User: The target is a TetR family transcriptional regulator from Actinomycetes, possibly just one domain of it: MGKKGAETRSKLIRATRSLIESQGYFGAGLNQIVQDSGAPRGSLYFHFPGGKDELVSAALTESGADIAQIIRTIEASDAPDFARKMLTLLGDQLEASDWTIGCPVAAVALDTASTNTAVRQSCSATYQLWEEAIRERLIGFGHPEPERVTTVALALIEGGLILARTHRDRRPLRQLADTIDMLI

The starting design is a 65-residue minibinder: MEKEIKKIKEKIKSVERLLDKYKDIKKIDEDGGDSAAASSAQSMIFFLEMLLEDLKKKLEEAEER

Predicted starting complex, target first:
């Protein structure tokens, strides 16, 4: 694949990522992806023979890897400090986007969990990647229950983002941060 | 400790690579007219810049010890 082909593939992935972040799985239509990306009309199936689901899976994989890398880089002294920093940074990010950009995995997972096995598996793999990164952090802090608290931390962060975005208000994230020492 | 400082420096380089990636992405998507993708990239740039600032502060604190 030449440089122009790789660039076209990347534009399709990025247009898909922005649409699933803001509109979920069903809002990321193939026509809109082609229009937003500026990619040649016939190029989508050339790059993604599996169509929309392959394209969504590629977008989840790319954003998932970047987020896992971020999880590994946060400087924190213990599990509550890590979670508070994540809640604060994600809240700042959400507010800076005028409450329009959410987690790309969460919306897709909710839309597809019962109806689309391939996309559900991509969401599951992405969550597993994040769980592995969080568990590594908890083990590094010497936390006595890294497996259980990984699940609690991810659920709290994702739930907090859903509530904050829905209310367009930092309060859910602030309340989680204020309580986090009792929860993990 | 020297090990702590080395680890923080590696994290800074990792974040700088991601930040450069998203800055390039934002420019490409702006030039191509995909304003939604450019806004998504800007959101990541904002996050990464805050993270980088925190890491640099931690590096300074570690080097001063």
């Amino acid at each position: 694949m030449g440089k122009k082909g790789a660039e076209t593939r990347s534009k399709l992935i990025r247009a898909t990522r922005s649409l699933i972040e803001s509109q979920g799985y069903f809002g990321a239509g193939l026509n809109q992806i082609v229009q937003d990306s500026g990619a040649p009309r016939g190029s989508l199936y050339f790059h993604f023979p599996g169509g929309k689901d392959e394209l969504v899976s590629a977008a989840l994989t790319e954003s998932g890897a970047d987020i896992a890398q971020i999880i590994r880089t946060i400087e924190a002294s213990d599990a509550p400090d890590f979670a508070r920093k994540m809640l604060t940074l994600l809240g700042d990010q959400l507010e800076a986007s005028d409450w329009t950009i959410g987690c790309p995995v969460a919306a897709v997972a909710l839309d597809t969990a019962s109806t689309n096995t391939a996309v559900r598996q991509s969401c599951s793999a992405t969550y597993q990647l994040w769980e592995e990164a969080i568990r590594e952090r908890l083990i590094g802090f010497g936390h006595p229950e890294p497996e259980r608290v990984t699940t609690v931390a991810l659920a709290l962060i994702e739930g907090g983002l859903i509530l904050a975005r829905t209310h367009r208000d930092r309060r859910p994230l602030r309340q989680l941060a204020d309580t986090i020492d009792m929860l993990i | 400790m020297e090990k702590e400082i080395k680890k923080i420096k590696e994290k800074i380089k990792s974040v700088e690579r991601l930040l450069d990636k998203y800055k390039d992405i934002k420019k490409i998507d702006e030039d191509g007219g995909d304003s939604a993708a450019a806004s998504s990239a800007q959101s990541m740039i904002f996050f990464l810049e805050m993270l980088l600032e925190d890491l640099k502060k931690k590096l300074e604190e570690a080097e001063e010890r």

Where do they meet?

Reply: The binder lays two helices across a mostly helical site. The target offers a hydrophobic patch around Ile70, Ile74 and Leu89, bordered by Gln69, Thr73 and Gln93, along with charged residues such as Arg14, Arg17, Asp66 and Glu75. All structures and binding effects here are computed predictions, not measurements.

User: What does Leu18→Phe do in the binder's first helix?

Reply: The modelled interface deteriorates sharply. Leu18 rests against the target's Asp66, whereas the phenylalanine variant cannot be placed reliably on the target. The ring may be too bulky for this spot. The starting design remains the running best.

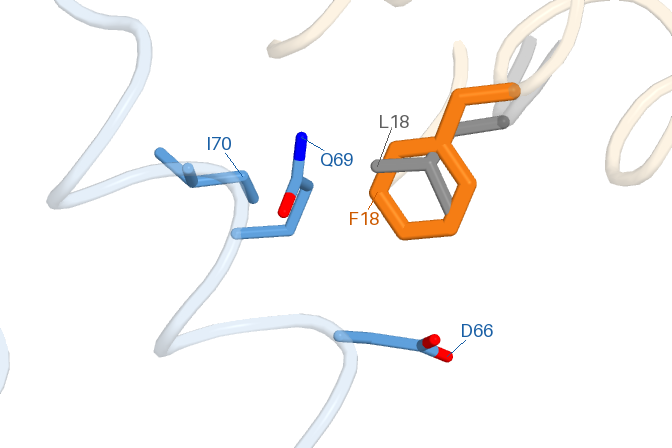
Leu18→Phe, with the old side chain in gray, the new one in orange and the target's Asp66, Gln69 and Ile70 in blue. The close-ups each come from a single predicted structure, whose polar contacts are dashed; a bond that most other predictions lack is treated as absent in the text.

User: And Phe47→Leu, in the second helix?

Reply: This improves the modelled interface and becomes the running best. Phenylalanine contacts the target's Ile70, Leu89, Leu90 and Gln93, and leucine keeps all but Leu90. A smaller, still hydrophobic side chain probably fits the patch more comfortably, even though it reaches less of it.

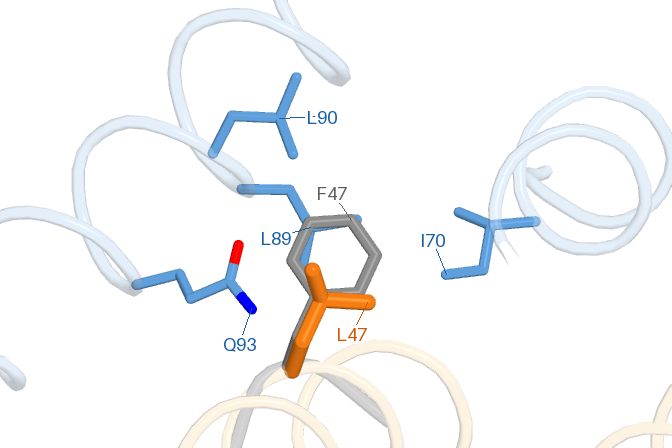
Phe47→Leu with the target's Ile70, Leu89, Leu90 and Gln93.

User: How does Ala37→Phe fare, earlier in that helix?

Reply: The modelled interface deteriorates badly, so alanine stays. Ala37 sits against the target's Arg14. The ring also reaches Lys11, Ala15, Asp36 and Ser37, while the binder's Asp34 loses contact with the target's Asp36. The extra contacts may reflect crowding where the proteins approach closely.

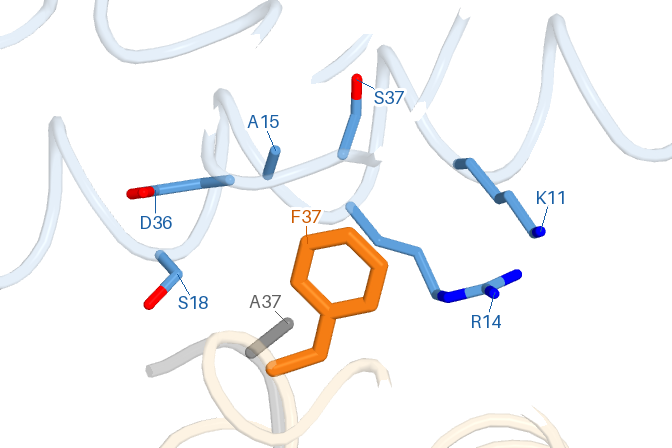
Ala37→Phe among the target's Lys11, Arg14, Ala15, Ser18, Asp36 and Ser37.

User: What about Ser39→Ala, in the same helix?

Reply: The modelled interface is essentially unchanged, and the substitution is not kept. Either residue only grazes the target's Ile101, so the serine hydroxyl seems to contribute little.

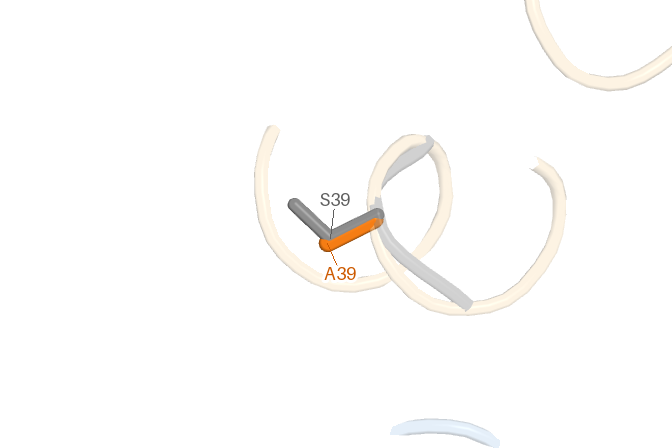
Ser39→Ala, with no target residue near enough to be drawn.

User: What happens with Leu47→Asp?

Reply: There is a large deterioration in the modelled interface. Leucine nestles against the target's Ile70, Leu89 and Gln93, but aspartate yields no trustworthy arrangement of the complex. Burying a negative charge in a hydrophobic patch is the likely cost. Leu47 stays.

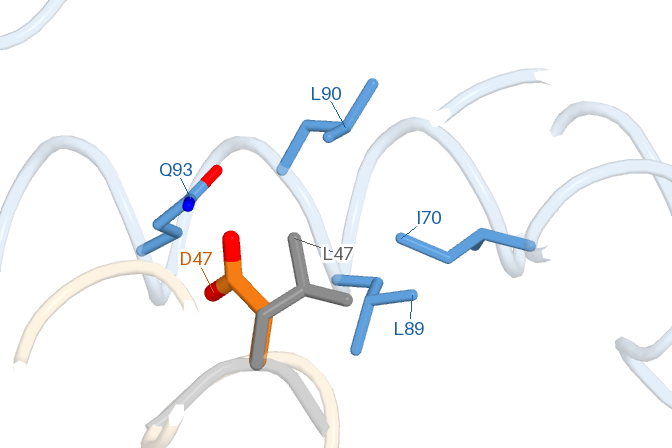
Leu47→Asp laid onto the earlier design's pose, with the target's Ile70, Leu89, Leu90 and Gln93.

User: And Ser14→Val, in the first helix?

Reply: The modelled interface improves. Serine hydrogen-bonds to the target's Gln69, while valine trades that bonding for packing against Gln69 and Thr73. The binder's Ile8 also gains contact with the target's Glu75. Polar residues have carbon surfaces too, and covering them may be worth more here than hydrogen bonds that water could supply. Val14 joins Leu47 in the running best.

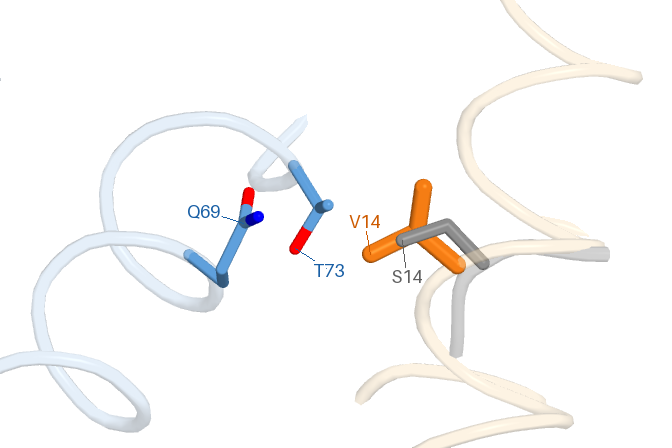
Ser14→Val beside the target's Gln69 and Thr73.

User: What does Leu55→Asn do, late in the second helix?

Reply: It leaves the modelled interface about level. Leucine's contact with the target's Glu75 gives way to a hydrogen bond with the backbone of Thr73, and the binder's Asp54 gains a salt bridge to the target's Lys85. Gains and losses may cancel, and Leu55 is retained.

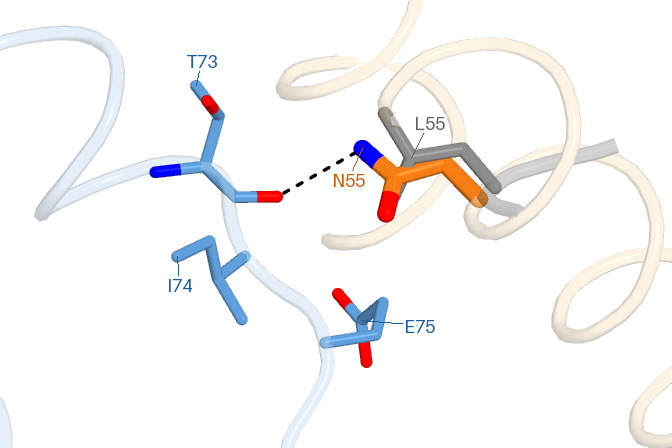
Leu55→Asn near the target's Thr73, Ile74 and Glu75.

User: How about Ile28→Glu, in the first helix?

Reply: The modelled interface holds steady. Isoleucine only brushes the target's Lys11 and Arg14, whereas glutamate forms a salt bridge with Arg14. The binder's Asp29 already pairs with that arginine, which may be why another acid adds little. The running best stands.

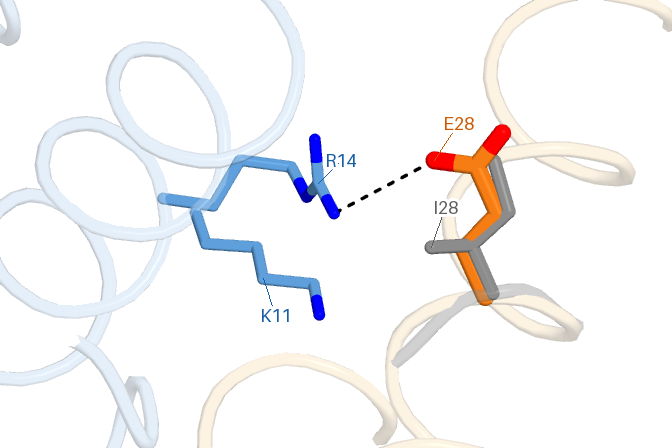
Ile28→Glu with the target's Lys11 and Arg14.

User: What comes of Leu51→Val, in the second helix?

Reply: Little changes in the modelled interface, and leucine stays. Leu51 lies against the target's Ile70, Thr73 and Ile74. The shorter valine merely skims these and Leu89, and the binder's Ile8 leaves the target's Glu75. Close packing at position 51 appears dispensable.

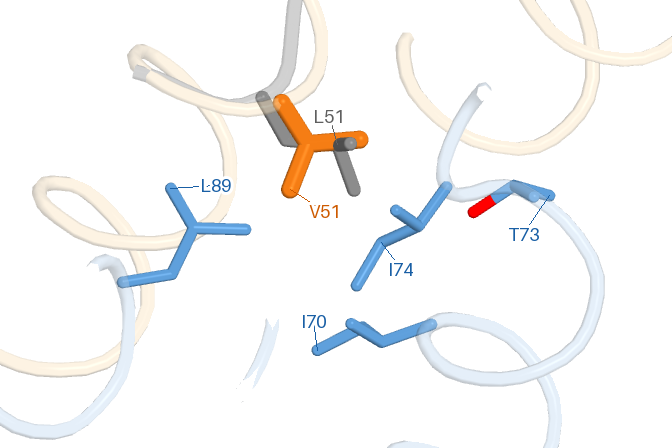
Leu51→Val with the target's Ile70, Thr73, Ile74 and Leu89.

User: And Tyr22→Glu, in the first helix?

Reply: Here the modelled interface deteriorates severely. Tyrosine both packs against and hydrogen-bonds to the target's Arg17 and Asp66. Glutamate loses those interactions and puts a negative charge near Asp66. The binder's Lys21 loses its salt bridge to Asp66, its Leu18 moves from Asp66 to the target's Gln69, and its Ile8 contact goes. Repulsion and the missing ring plausibly both contribute, and Tyr22 is kept.

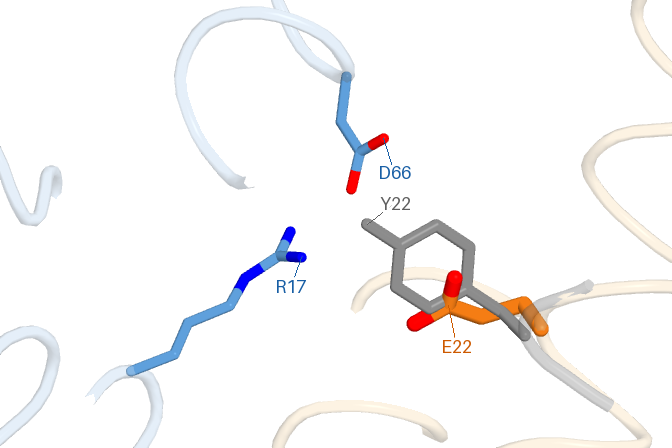
Tyr22→Glu beside the target's Arg17 and Asp66.

User: How does the trial of Leu47→Gln turn out?

Reply: The modelled interface deteriorates greatly. Glutamine keeps leucine's contacts with the target's Leu89 and Gln93 and hydrogen-bonds to Gln93, but lets go of Ile70. The binder also loses Ser43's backbone hydrogen bond with Gln93 and the Ile8 contact. Even an uncharged polar group seems ill suited to this patch, so leucine remains.

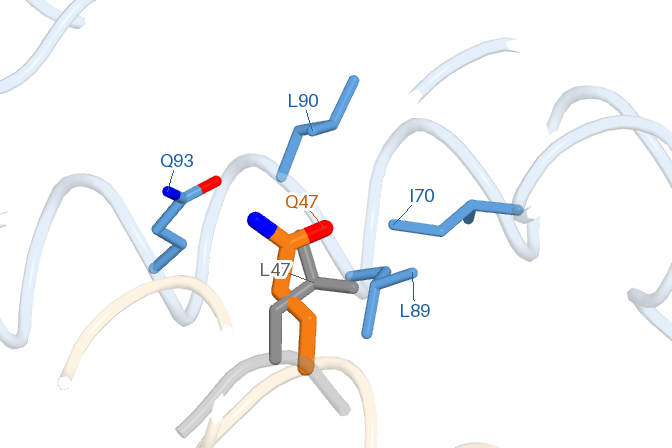
Leu47→Gln with the target's Ile70, Leu89, Leu90 and Gln93.

User: What about Lys58→Tyr, toward the end of the second helix?

Reply: The modelled interface is much the same. Both residues touch the target's Glu75, and tyrosine replaces a like-charge approach to the target's Lys85 with a hydrogen bond, while the binder's Ile8 contact is lost. The contacts do not clearly explain why this attractive exchange brings no gain. It is not carried forward.

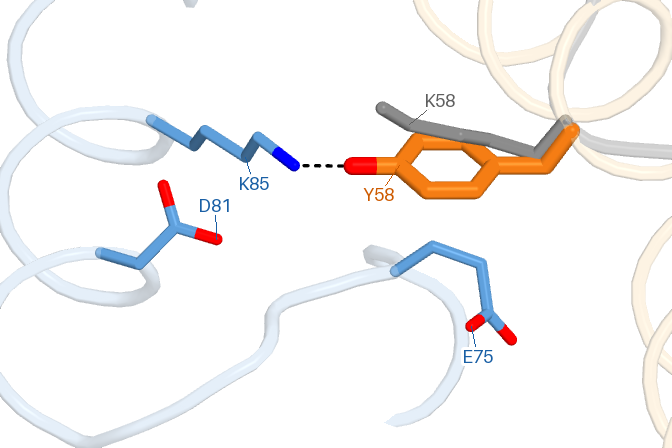
Lys58→Tyr near the target's Glu75, Asp81 and Lys85.

User: And Leu51→Glu?

Reply: This makes no appreciable difference to the modelled interface. Glutamate gives up the target's Ile70 but stays against Thr73 and Ile74, hydrogen-bonding to Thr73 and the Ile74 backbone. The binder's Asp54 gains a salt bridge to the target's Lys85, while its Ile8 and Leu55 leave Glu75. Position 51 probably lies at the rim of the patch, where a charge can find polar partners. The running best keeps leucine.

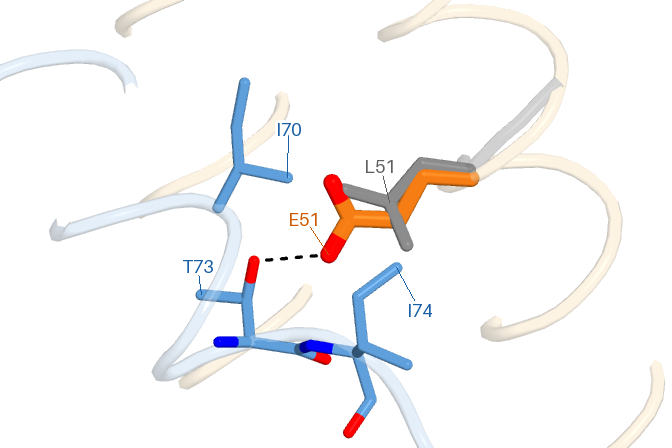
Leu51→Glu with the target's Ile70, Thr73 and Ile74.

User: What does Leu47→His do?

Reply: The modelled interface deteriorates steeply, and the substitution is dropped. Histidine keeps the target's Leu89 but exchanges Ile70 and Gln93 for packing and a hydrogen bond with Asp92. The binder shifts: its Lys21 pairs with the target's Glu62 and nears the like-charged Arg17, while its Ile8, Tyr22 and Asp29 each lose packing. As with aspartate and glutamine, a polar side chain seems unable to anchor this position.

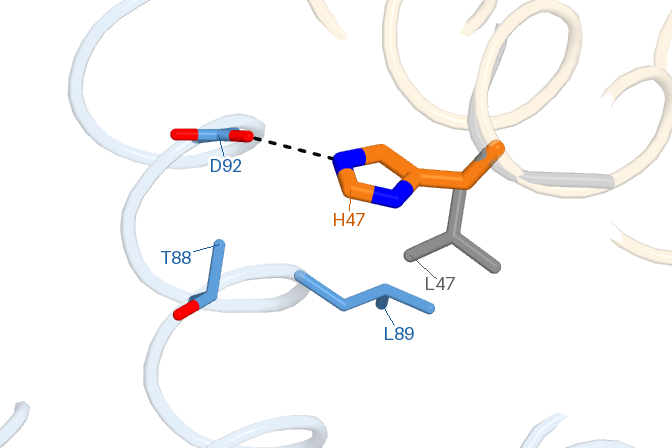
Leu47→His, with the old binder laid onto the new pose, beside the target's Thr88, Leu89 and Asp92.

User: How does Ala37→Asp fare?

Reply: The modelled interface deteriorates heavily. Aspartate touches the target's Ala15 instead of Arg14, forming no salt bridge with the arginine. The binder's Asp29 also loses its packing against Arg14, although its Lys21 gains a salt bridge to the target's Glu62. Together with the phenylalanine trial, this suggests there is little room beyond alanine, which stays.

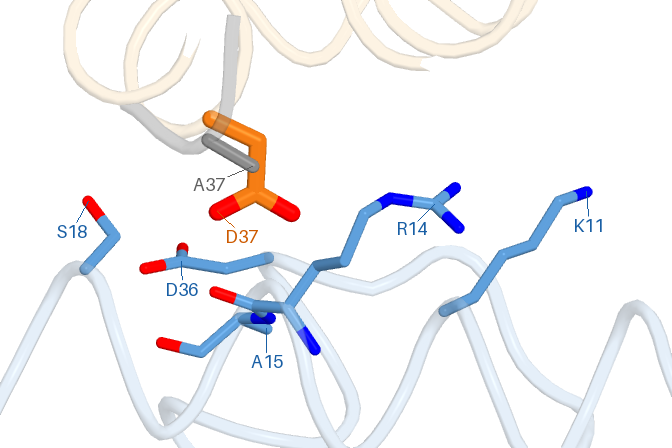
Ala37→Asp among the target's Lys11, Arg14, Ala15, Ser18 and Asp36.

User: And Asp34→Asn, in the loop between the helices?

Reply: The modelled interface neither improves nor deteriorates noticeably. Aspartate sits against the target's like-charged Asp36, and asparagine keeps the contact while hydrogen-bonding to that residue's backbone. Water may already soften the repulsion. The running best is unchanged.

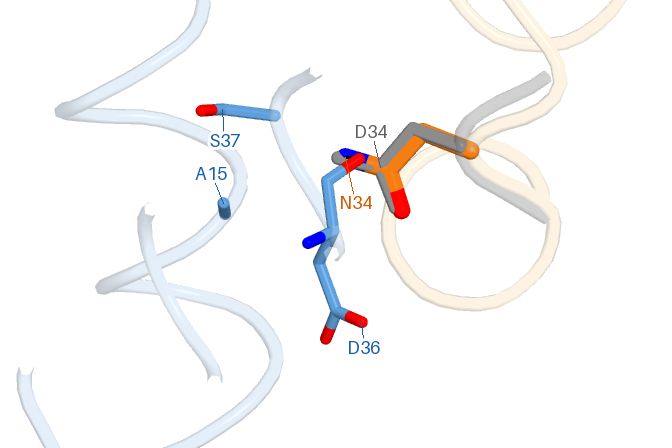
Asp34→Asn near the target's Ala15, Asp36 and Ser37.

User: Which design is best overall?

Reply: It is Ser14→Val/Phe47→Leu, whose modelled interface improves greatly on the start and is predicted with confidence.

Its sequence is: MEKEIKKIKEKIKVVERLLDKYKDIKKIDEDGGDSAAASSAQSMIFLLEMLLEDLKKKLEEAEER

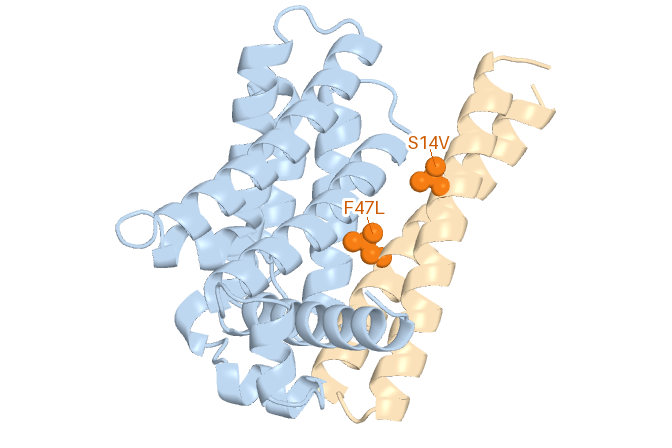
The whole final complex, with the target in pale blue, the binder in pale orange and the Ser14→Val/Phe47→Leu side chains as orange spheres.

User: What does this target want from a binder?

Reply: The predictions favor a hydrophobic residue at binder position 47, against the target's Ile70 and Leu89, with leucine preferred to phenylalanine. At position 14 they favor a compact nonpolar side chain, valine, against the target's Gln69 and Thr73. They also favor keeping the binder's Tyr22 for packing and hydrogen bonding with the target's Arg17 and Asp66, its Leu18 beside Asp66, and its small Ala37 against Arg14.

Binder positions 28, 34, 39, 51, 55 and 58 tolerate the substitutions tried, but new hydrogen bonds or salt bridges there bring no clear predicted gain. The predictions argue against polar or charged residues at 47, a bulky ring at 18, larger side chains at 37, and an acid at 22 facing the target's Asp66.